Student: A lysine in one of the target's loops meets both chains of this antibody Fv. The target is an HTH domain-containing protein from Bacteroidaceae, possibly a single domain of it.

Target sequence: MNTLVQLHRILELHQLIRSERTGHYTDLAAKLHVSVRTISNYFDELREMGAKIGFDELHTTYYYKNGFDMVYRFEIKVSSTEDNMLREEPTRISDG

Starting design: VH: EVQLQESGAELMKPGASVKISCKATGYDIASYWTEWIKQRPGHSLEWIGEILKSENEEYYNEKVKGKVTFTADASSNTAYMQLSSLTSEDSAVYYCARHDLGSTYWGQGTTLTVSS VL: DIELTQSPATLSVTPGDSVSLSCRASQSVNNYLHWYQQKSHESPRLLIKYASTLMSGIPSRFSGSGSGTDFTLSINSVETEDFGVYFCQQSHSTVVTFGGGTKLDIK

Predicted structure:
Amino acid sequence: MNTLVQLHRILELHQLIRSERTGHYTDLAAKLHVSVRTISNYFDELREMGAKIGFDELHTTYYYKNGFDMVYRFEIKVSSTEDNMLREEPTRISDG
Amino acid sequence: EVQLQESGAELMKPGASVKISCKATGYDIASYWTEWIKQRPGHSLEWIGEILKSENEEYYNEKVKGKVTFTADASSNTAYMQLSSLTSEDSAVYYCARHDLGSTYWGQGTTLTVSS
Amino acid sequence: DIELTQSPATLSVTPGDSVSLSCRASQSVNNYLHWYQQKSHESPRLLIKYASTLMSGIPSRFSGSGSGTDFTLSINSVETEDFGVYFCQQSHSTVVTFGGGTKLDIK
């Protein structure tokens, strides 16, 4: 699995939890096109970063119990004279 | 219907240990965070900590580290809080609660009195 | 730990008055600030979650505002059933904390 694809999926999961639109565990696996085990591993990664994750039965969603926010920062540079002055907007990691 | 039923009032001597129970009805207690809160007479609410049994996650207020232990038993659908080495400062009402986005469910409270 | 300072400690009012209760955090809790009501000999009841979201079954005379460090619970036209103690609580940090409470008394 491509590392950028995994990062994208973890960030997508993060946004679904933040927006409280996840559904059940199996709904997440379907939405992100991964196994249920992979979703469990992503949750464990988020928890290791300091997230407290709860489940709300009434709205059928996972949510952050604490003020957790995850921001990745990386920079991509294109090796050409014209592109040396242009950079993608950085994204940062925030460990609440 | 979701309900949390706590164990009855306790009268204990200094130095003893006590285990307060919180029985859940209407949901699987292992699948949700259970909060424990202390309230001394005339004082505010004090967060003791929380447990999510299904993920083996526990958080304790640093003020109670080493005094309090959380457990949960899926077969009885009951969460427990054990307090050790009791002192008069432990005399309080102890609540269990389930907190989620749409609702908060509280036990009725367990009054603990520690006296010699 | 994030300290929550509630003021005033006691507020005496006549039914029909409108009141505002203050909760100030020692550092930002974003909107992870919640309001509880506790009547004598009862468990606390959640009124408002995330600073401003009114819980189901809570009368619309209750409202919450604020973000970051300064928060307000407002009660428009206090009724006799509203007397009791009000607590703010933050869940932003790993360690959850409560304010000292504001007692709302009948005058």
């Amino acid at each position: 699995m491509n590392t950028l694809v995994q990062l994208h999926r973890i960030l997508e999961l993060h946004q679904l939890i933040r927006s409280e639109r996840t559904g059940h565990y199996t709904d997440l696996a379907a939405k992100l096109h991964v196994s249920v085990r992979t979703i469990s591993n992503y949750f464990d990664e988020l928890r290791e970063m300091g997230a407290k994750i709860g489940f709300d039965e009434l709205h059928t969603t996972y949510y952050y119990k604490n003020g957790f926010d995850m921001v990745y920062r990386f920079e991509i540079k294109v090796s050409s004279t014209e592109d040396n002055m242009l950079r993608e907007e950085p994204t940062r990691i925030s460990d609440g | 219907e979701v309900q949390l039923q706590e164990s009855g009032a306790e009268l204990m001597k200094p130095g003893a240990s006590v285990k307060i129970s919180c029985k859940a009805t209407g949901y699987d207690i292992a699948s949700y965070w259970t909060e424990w809160i202390k309230q001394r007479p005339g004082h505010s609410l004090e967060w003791i900590g929380e447990i999510l049994k299904s993920e083996n996650e526990e958080y304790y207020n640093e003020k109670v580290k080493g005094k309090v232990t959380f457990t949960a038993d899926a077969s009885s659908n009951t969460a427990y809080m054990q307090l050790s080495s009791l002192t008069s400062e432990d005399s309080a009402v102890y609540y269990c609660a389930r907190h989620d986005l749409g609702s908060t469910y509280w036990g009725q409270g367990t009054t603990l009195t520690v006296s010699s | 730990d994030i300290e929550l300072t509630q003021s005033p400690a006691t507020l005496s009012v006549t039914p029909g008055d409108s009141v505002s209760l203050s909760c100030r955090a020692s550092q930002s809790v974003n909107n992870y600030l919640h309001w509880y009501q506790q009547k004598s000999h009862e468990s606390p009841r959640l009124l408002i979650k995330y600073a401003s979201t009114l819980m189901s079954g809570i009368p619309s005379r209750f409202s919450g505002s604020g973000s970051g460090t300064d928060f307000t619970l407002s009660i428009n036209s206090v009724e006799t059933e509203d007397f009791g103690v009000y607590f703010c609580q933050q869940s932003h940090s790993t360690v959850v904390t409560f304010g000292g409470g504001t007692k709302l008394d009948i005058k």

What holds that lysine?

Tutor: Numbering sequentially along each chain, it is target Lys65. Heavy Glu35 and Glu50 form salt bridges with it, heavy Trp33 lies against it, and light Ser91 hydrogen-bonds to its backbone. Every structure and outcome here reflects a computed picture of the interface rather than an experimental measurement. Each variant is built on the best design so far, the template.

Student: What happens with light Tyr32→Arg and light Ser93→Lys?

Tutor: Predicted affinity decreases sharply. In the template, light Tyr32 in CDR-L1 covers target Lys65, Asn66 and Gly67 and hydrogen-bonds to the Asn66 backbone, while light Ser93 grazes target Lys52 and Asn66. The variant cannot be placed reliably. Extra positive charge near the target's lysines may be unfavorable, but that is an inference. The template stays.

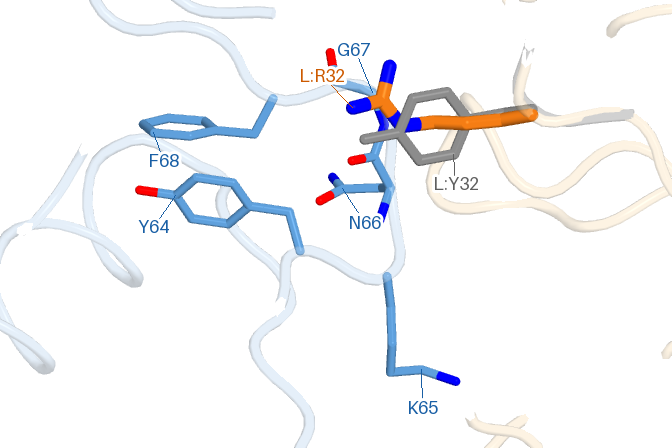
Light Tyr32→Arg, overlaid on the template's pose near target Lys65, Asn66 and Gly67, with the old side chain gray, the new one orange and target residues blue. Only one of the repeated predictions is pictured each time, with dashes for its possible hydrogen bonds; the text goes by what most predictions agree on, which may be fewer bonds.

Student: How about heavy Gly102→Ser with light Thr94→Leu?

Tutor: This is a better predicted binder, and it becomes the template. The glycine in CDR-H3 only brushes the target. Serine hydrogen-bonds to target Asp56 and His59, adds a backbone bond to Asp56, and rests against Leu58. Light Leu94 keeps threonine's packing and backbone bond with target Lys52. A small hydroxyl finding polar partners is the likelier explanation, though the mutations are not separated.

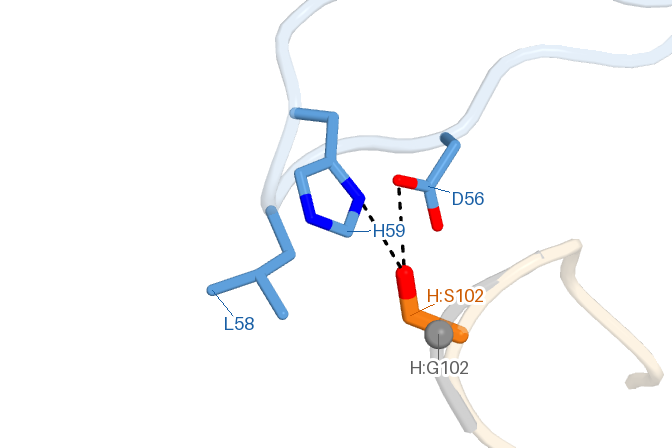
Heavy Gly102→Ser beside target Asp56, Leu58 and His59.

Student: And light Asn30→Met with light Val96→Leu?

Tutor: Computed binding goes down, so neither is kept. Light position 30 has no lasting target contact either way, and light position 96 just skims target Lys52 in both forms. Elsewhere, heavy Glu50 loses its salt bridge to target Lys65, which suggests an indirect cost.

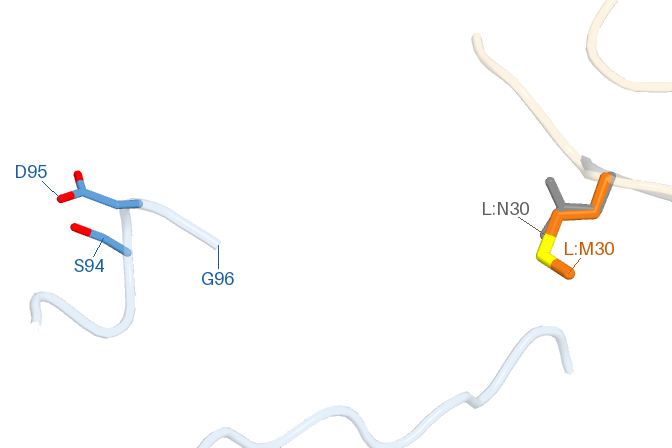
Light Asn30→Met with target Ser94, Asp95 and Gly96.

Student: What do heavy Asp100→His and heavy Leu101→Gly do?

Tutor: The modelled interaction gets weaker, and the template stands. Histidine removes a negative charge close to target Asp56 but scarcely reaches target Tyr63. Glycine keeps the backbone bond to Tyr63 while giving up leucine's packing against target Glu20, Asp56 and Tyr63. That loss may outweigh both the charge relief and a new contact between heavy Trp33 and target Lys52.

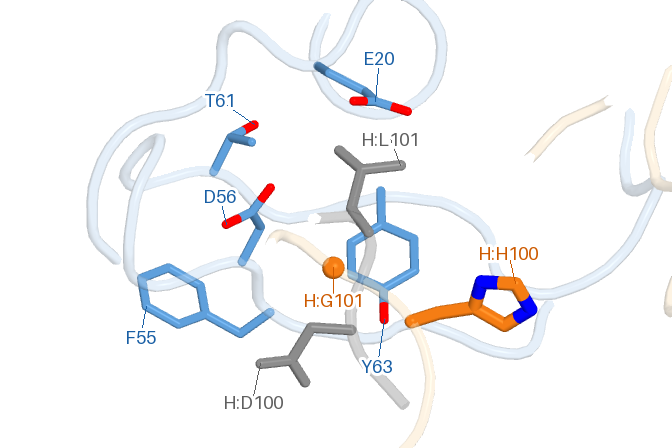
Heavy Leu101→Gly and Asp100→His near target Glu20, Asp56 and Tyr63.

Student: What about heavy Asp100→Glu with light Tyr32→Gly?

Tutor: It comes out far behind in the prediction and is dropped. No dependable arrangement emerges, so the new contacts are unknown. Glutamate retains the negative charge, while glycine removes the whole side chain that covers the target's Lys65 loop, plausibly a serious loss.

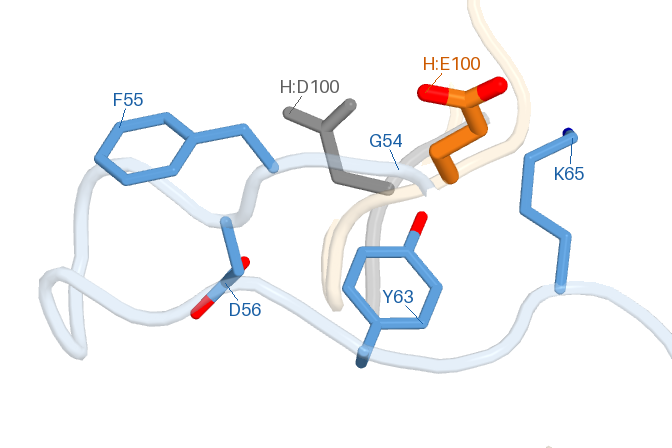
Heavy Asp100→Glu, overlaid on the template's pose near target Phe55, Asp56 and Tyr63.

Student: Suppose light Tyr32→Arg comes with light His92→Tyr?

Tutor: Predicted affinity is about level, and the template is unchanged. Arginine hydrogen-bonds to the backbone of target Tyr64, Lys65 and Asn66 and lies against Asn66 and Gly67. Light Tyr92 preserves histidine's packing and backbone pairing with target Gly67, and heavy Leu101 gains a backbone bond to target Asp56. Arginine can therefore fit here, so its earlier result may depend on the accompanying lysine or the earlier template.

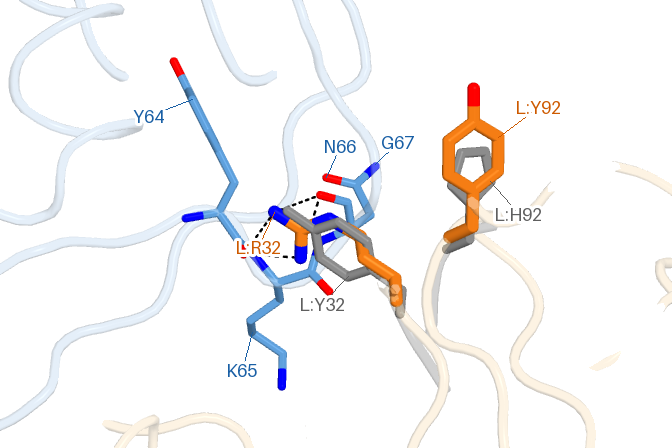
Light Tyr32→Arg and His92→Tyr along target Tyr64 to Gly67.

Student: How do heavy His99→Glu and light Leu94→Asn fare?

Tutor: Computed binding hardly moves, and neither is adopted. Heavy Glu99 makes a backbone bond to target Tyr63, which histidine only grazes. Light Asn94 keeps the contacts with target Lys52 and adds a hydrogen bond to Asn66. Heavy Leu101 gains a backbone bond to target Asp56, but heavy Ser102 loses its bond to target His59, so the changes may cancel.

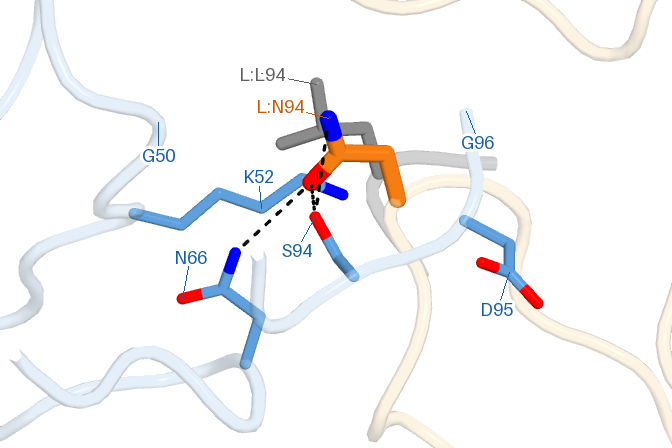
Light Leu94→Asn near target Lys52 and Asn66.

Student: And heavy Ser102→Ala with light Ser91→Asp?

Tutor: That gives a poorer predicted binder, which is set aside. Alanine has no hydroxyl, and the bonds to target Asp56 and His59 disappear. Light Asp91 loses serine's bond to the target Lys65 backbone. Packing also lapses between heavy Tyr32 and target Phe55, and between heavy Glu57 and target Arg47. Either mutation could be responsible.

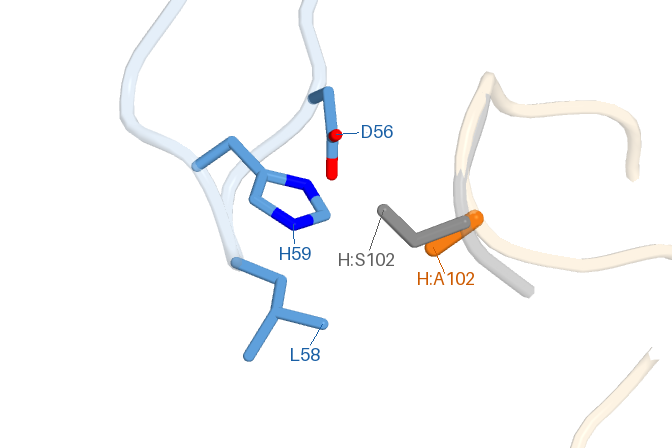
Heavy Ser102→Ala beside target Asp56, Leu58 and His59.

Student: What comes of heavy Tyr32→Phe and heavy His99→Asn?

Tutor: Predicted affinity increases, and both enter the template. In CDR-H1, phenylalanine still lies against target Phe55, and it packs against target Glu57 where tyrosine makes a hydrogen bond. The hydroxyl thus seems dispensable. Heavy Asn99, like histidine, only skims target Tyr63 and Lys65. These contacts do not clearly explain the gain.

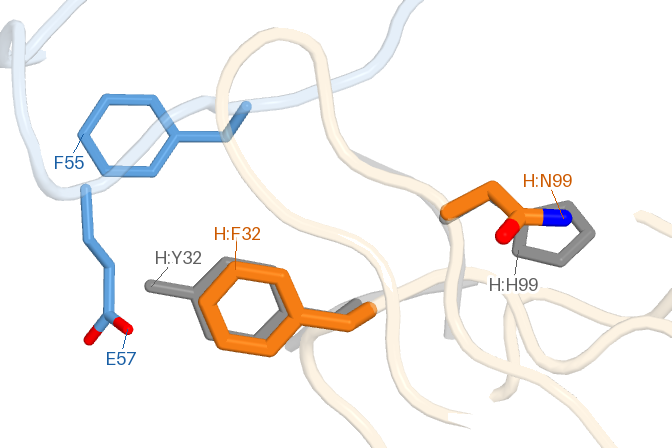
Heavy Tyr32→Phe and His99→Asn with target Phe55 and Glu57.

Student: How about heavy Leu52→His with light Tyr32→Asn?

Tutor: The variant falls behind in the prediction and is not kept. Heavy position 52 loses a marginal touch on target Ile53. Light Asn32 merely brushes target Gly67, without tyrosine's packing or its bond to target Asn66. Asparagine is probably too short to span that loop, and a new backbone bond from heavy Asn99 to target Tyr63 apparently does not compensate.

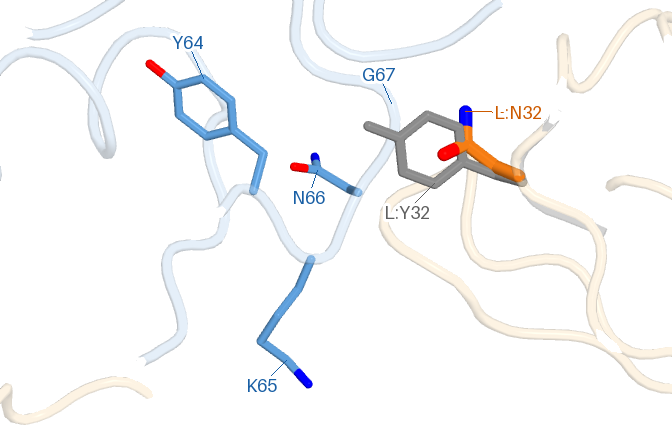
Light Tyr32→Asn beside target Tyr64 to Gly67.

Student: What about heavy Tyr59→Leu and heavy Asp100→Asn?

Tutor: Computed binding goes down steeply, leaving the template in place. Leucine replaces the CDR-H2 ring that rests on target Lys52, and asparagine neutralizes the charge near target Asp56. The latter might seem helpful, but the complex is too uncertain to show what either new residue does.

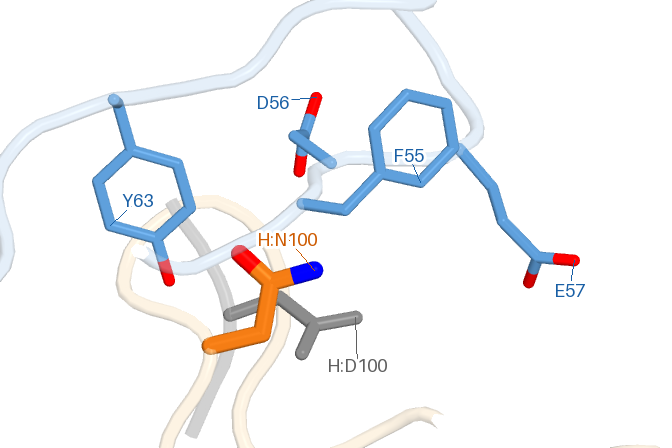
Heavy Asp100→Asn, overlaid on the template's pose near target Phe55, Asp56, Glu57 and Tyr63.

Student: And heavy Glu35→Arg with heavy Tyr59→Arg?

Tutor: The modelled interaction gets much weaker, so both are discarded. The salt bridge from heavy Glu35 to target Lys65 and the packing of heavy Tyr59 on target Lys52 are gone. The antibody sits differently, with neither arginine steadily engaged. Repulsion from those lysines is a reasonable inference.

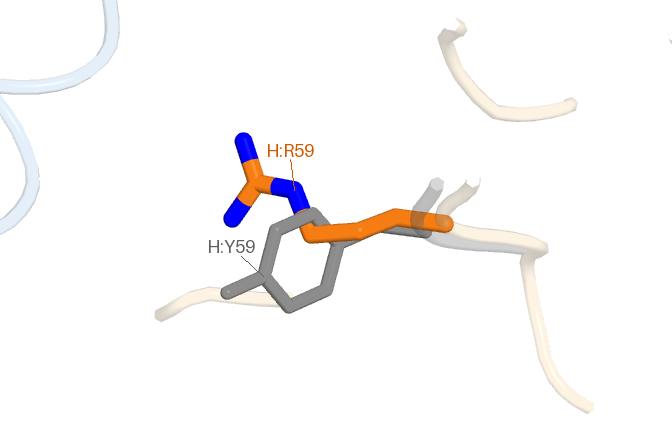
Heavy Tyr59→Arg, with the template overlaid on the new pose and no target residue near enough to draw.

Student: What do heavy Asp100→Ile and light Tyr32→Leu give?

Tutor: A far poorer predicted binder, and the template holds. There is no trustworthy placement from which to read contacts. Both new side chains are hydrophobic, and leucine cannot reproduce tyrosine's hydrogen bond to the target Asn66 backbone, but each mutation's share is unclear.

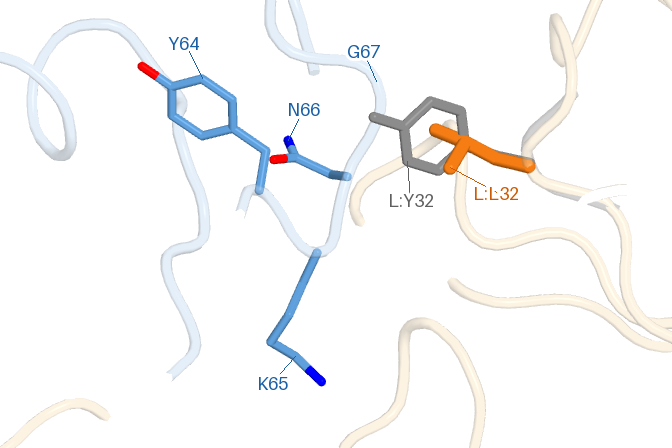
Light Tyr32→Leu, overlaid on the template's pose beside target Tyr64 to Gly67.

Student: How do heavy Phe32→Ile and heavy Asp100→Tyr fare?

Tutor: Predicted affinity decreases greatly, and neither carries forward. Isoleucine loses the ring's contact with target Phe55 and hardly reaches target Glu57, while heavy Tyr100 finds no stable partner. Heavy Leu101 also leaves target Glu20, and heavy Ser102 loses its bonds to target Asp56. The bulky tyrosine may disturb CDR-H3, compounding the lost packing.

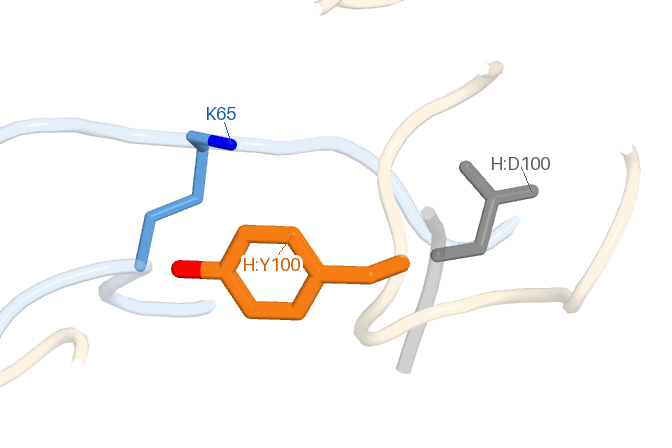
Heavy Asp100→Tyr near target Lys65, with the template overlaid on the new pose.

Student: What about heavy Glu57→Tyr with heavy Asp100→Phe?

Tutor: This pair lands far behind in the prediction and is dropped. In the template, heavy Glu57 lies against target Arg47, but the variant has no reliable geometry to compare. Every replacement of heavy Asp100 so far accompanies a decline, despite the like charge on nearby target Asp56. Aspartate might support the loop's shape, although it never changes alone.

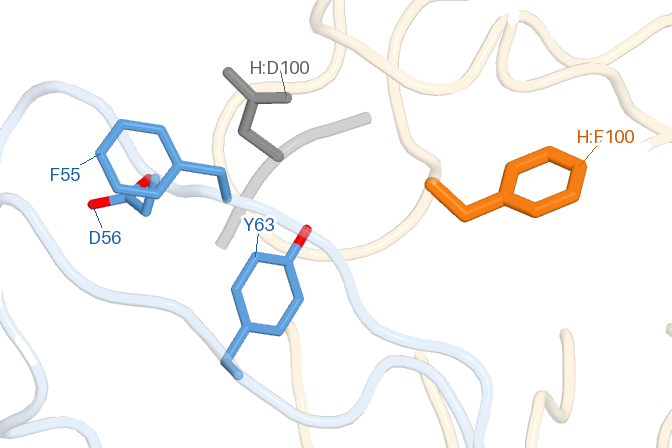
Heavy Asp100→Phe, overlaid on the template's pose near target Phe55, Asp56 and Tyr63.

Student: And heavy Glu35→Asp with heavy Glu55→Trp?

Tutor: Computed binding goes down, so the template remains. Tryptophan gives up a salt bridge to target Arg47, removes a like charge near target Asp44, and lies against target Phe43, Arg47, Ile53 and Tyr62. Heavy Glu57 now bridges to that arginine. However, heavy positions 35 and 50 both lose their salt bridges to target Lys65. Aspartate seems too short to reach it, and the new packing may not repay that loss.

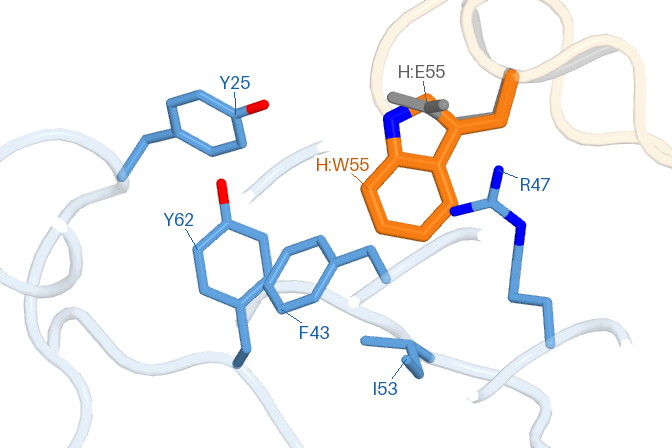
Heavy Glu55→Trp among target Phe43, Arg47, Ile53 and Tyr62.

Student: What happens with heavy Thr104→Ser and light Val95→Ile?

Tutor: The modelled interaction gets stronger, and both join the template. Neither position, in CDR-H3 and CDR-L3 respectively, has a lasting target contact before or after. Elsewhere, heavy Trp33 gains packing against target Lys52, and heavy Asn99 makes a backbone bond to target Lys65. The benefit may be indirect, through how the loops settle.

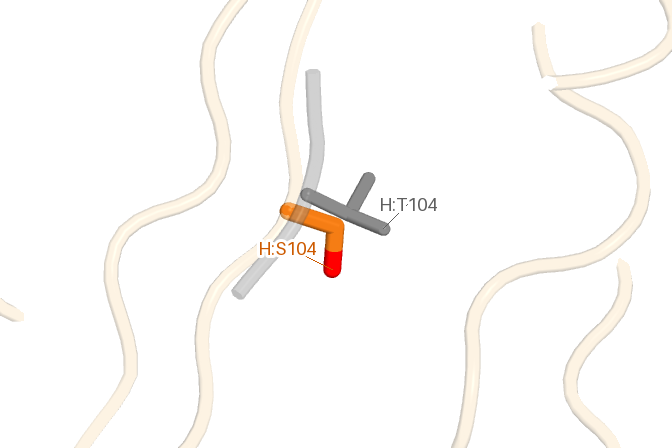
Heavy Thr104→Ser, with no target residue near enough to draw.

Student: Which design is best overall?

Tutor: This latest template, a far better predicted binder than the start, with a confidently modelled interface. It carries heavy Tyr32→Phe, His99→Asn, Gly102→Ser and Thr104→Ser, plus light Thr94→Leu and Val95→Ile.

Final design: VH: EVQLQESGAELMKPGASVKISCKATGYDIASFWTEWIKQRPGHSLEWIGEILKSENEEYYNEKVKGKVTFTADASSNTAYMQLSSLTSEDSAVYYCARNDLSSSYWGQGTTLTVSS VL: DIELTQSPATLSVTPGDSVSLSCRASQSVNNYLHWYQQKSHESPRLLIKYASTLMSGIPSRFSGSGSGTDFTLSINSVETEDFGVYFCQQSHSLIVTFGGGTKLDIK

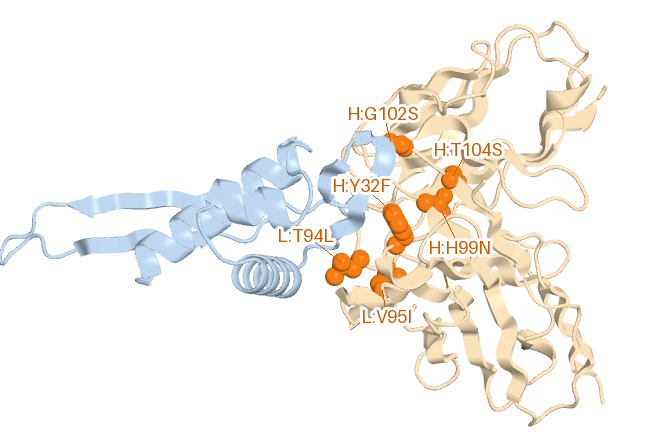
The whole final complex, with the target pale blue, the binder pale orange and side chains that differ from the start as orange spheres.

Student: So what does this target want from a binder?

Tutor: The predictions favor acidic and aromatic side chains around target Lys52 and Lys65: glutamates at heavy 35 and 50, with heavy Trp33 and Tyr59 packing alongside. Heavy Glu55 and Glu57 meet target Arg47. The target's Lys65 to Gly67 backbone suits serine at light 91 and a long hydrogen-bond donor at light 32, either tyrosine or, in one setting, arginine. Around target Phe55 to His59, the preference is for a ring at heavy 32, leucine's bulk at heavy 101 and a small hydroxyl at heavy 102.

Since the mutations all come in pairs, individual preferences remain inferences. With that caution, the predictions favor keeping heavy Asp100, and they argue against shortening heavy Glu35, shrinking light Tyr32, or crowding positive charges around the target's lysines.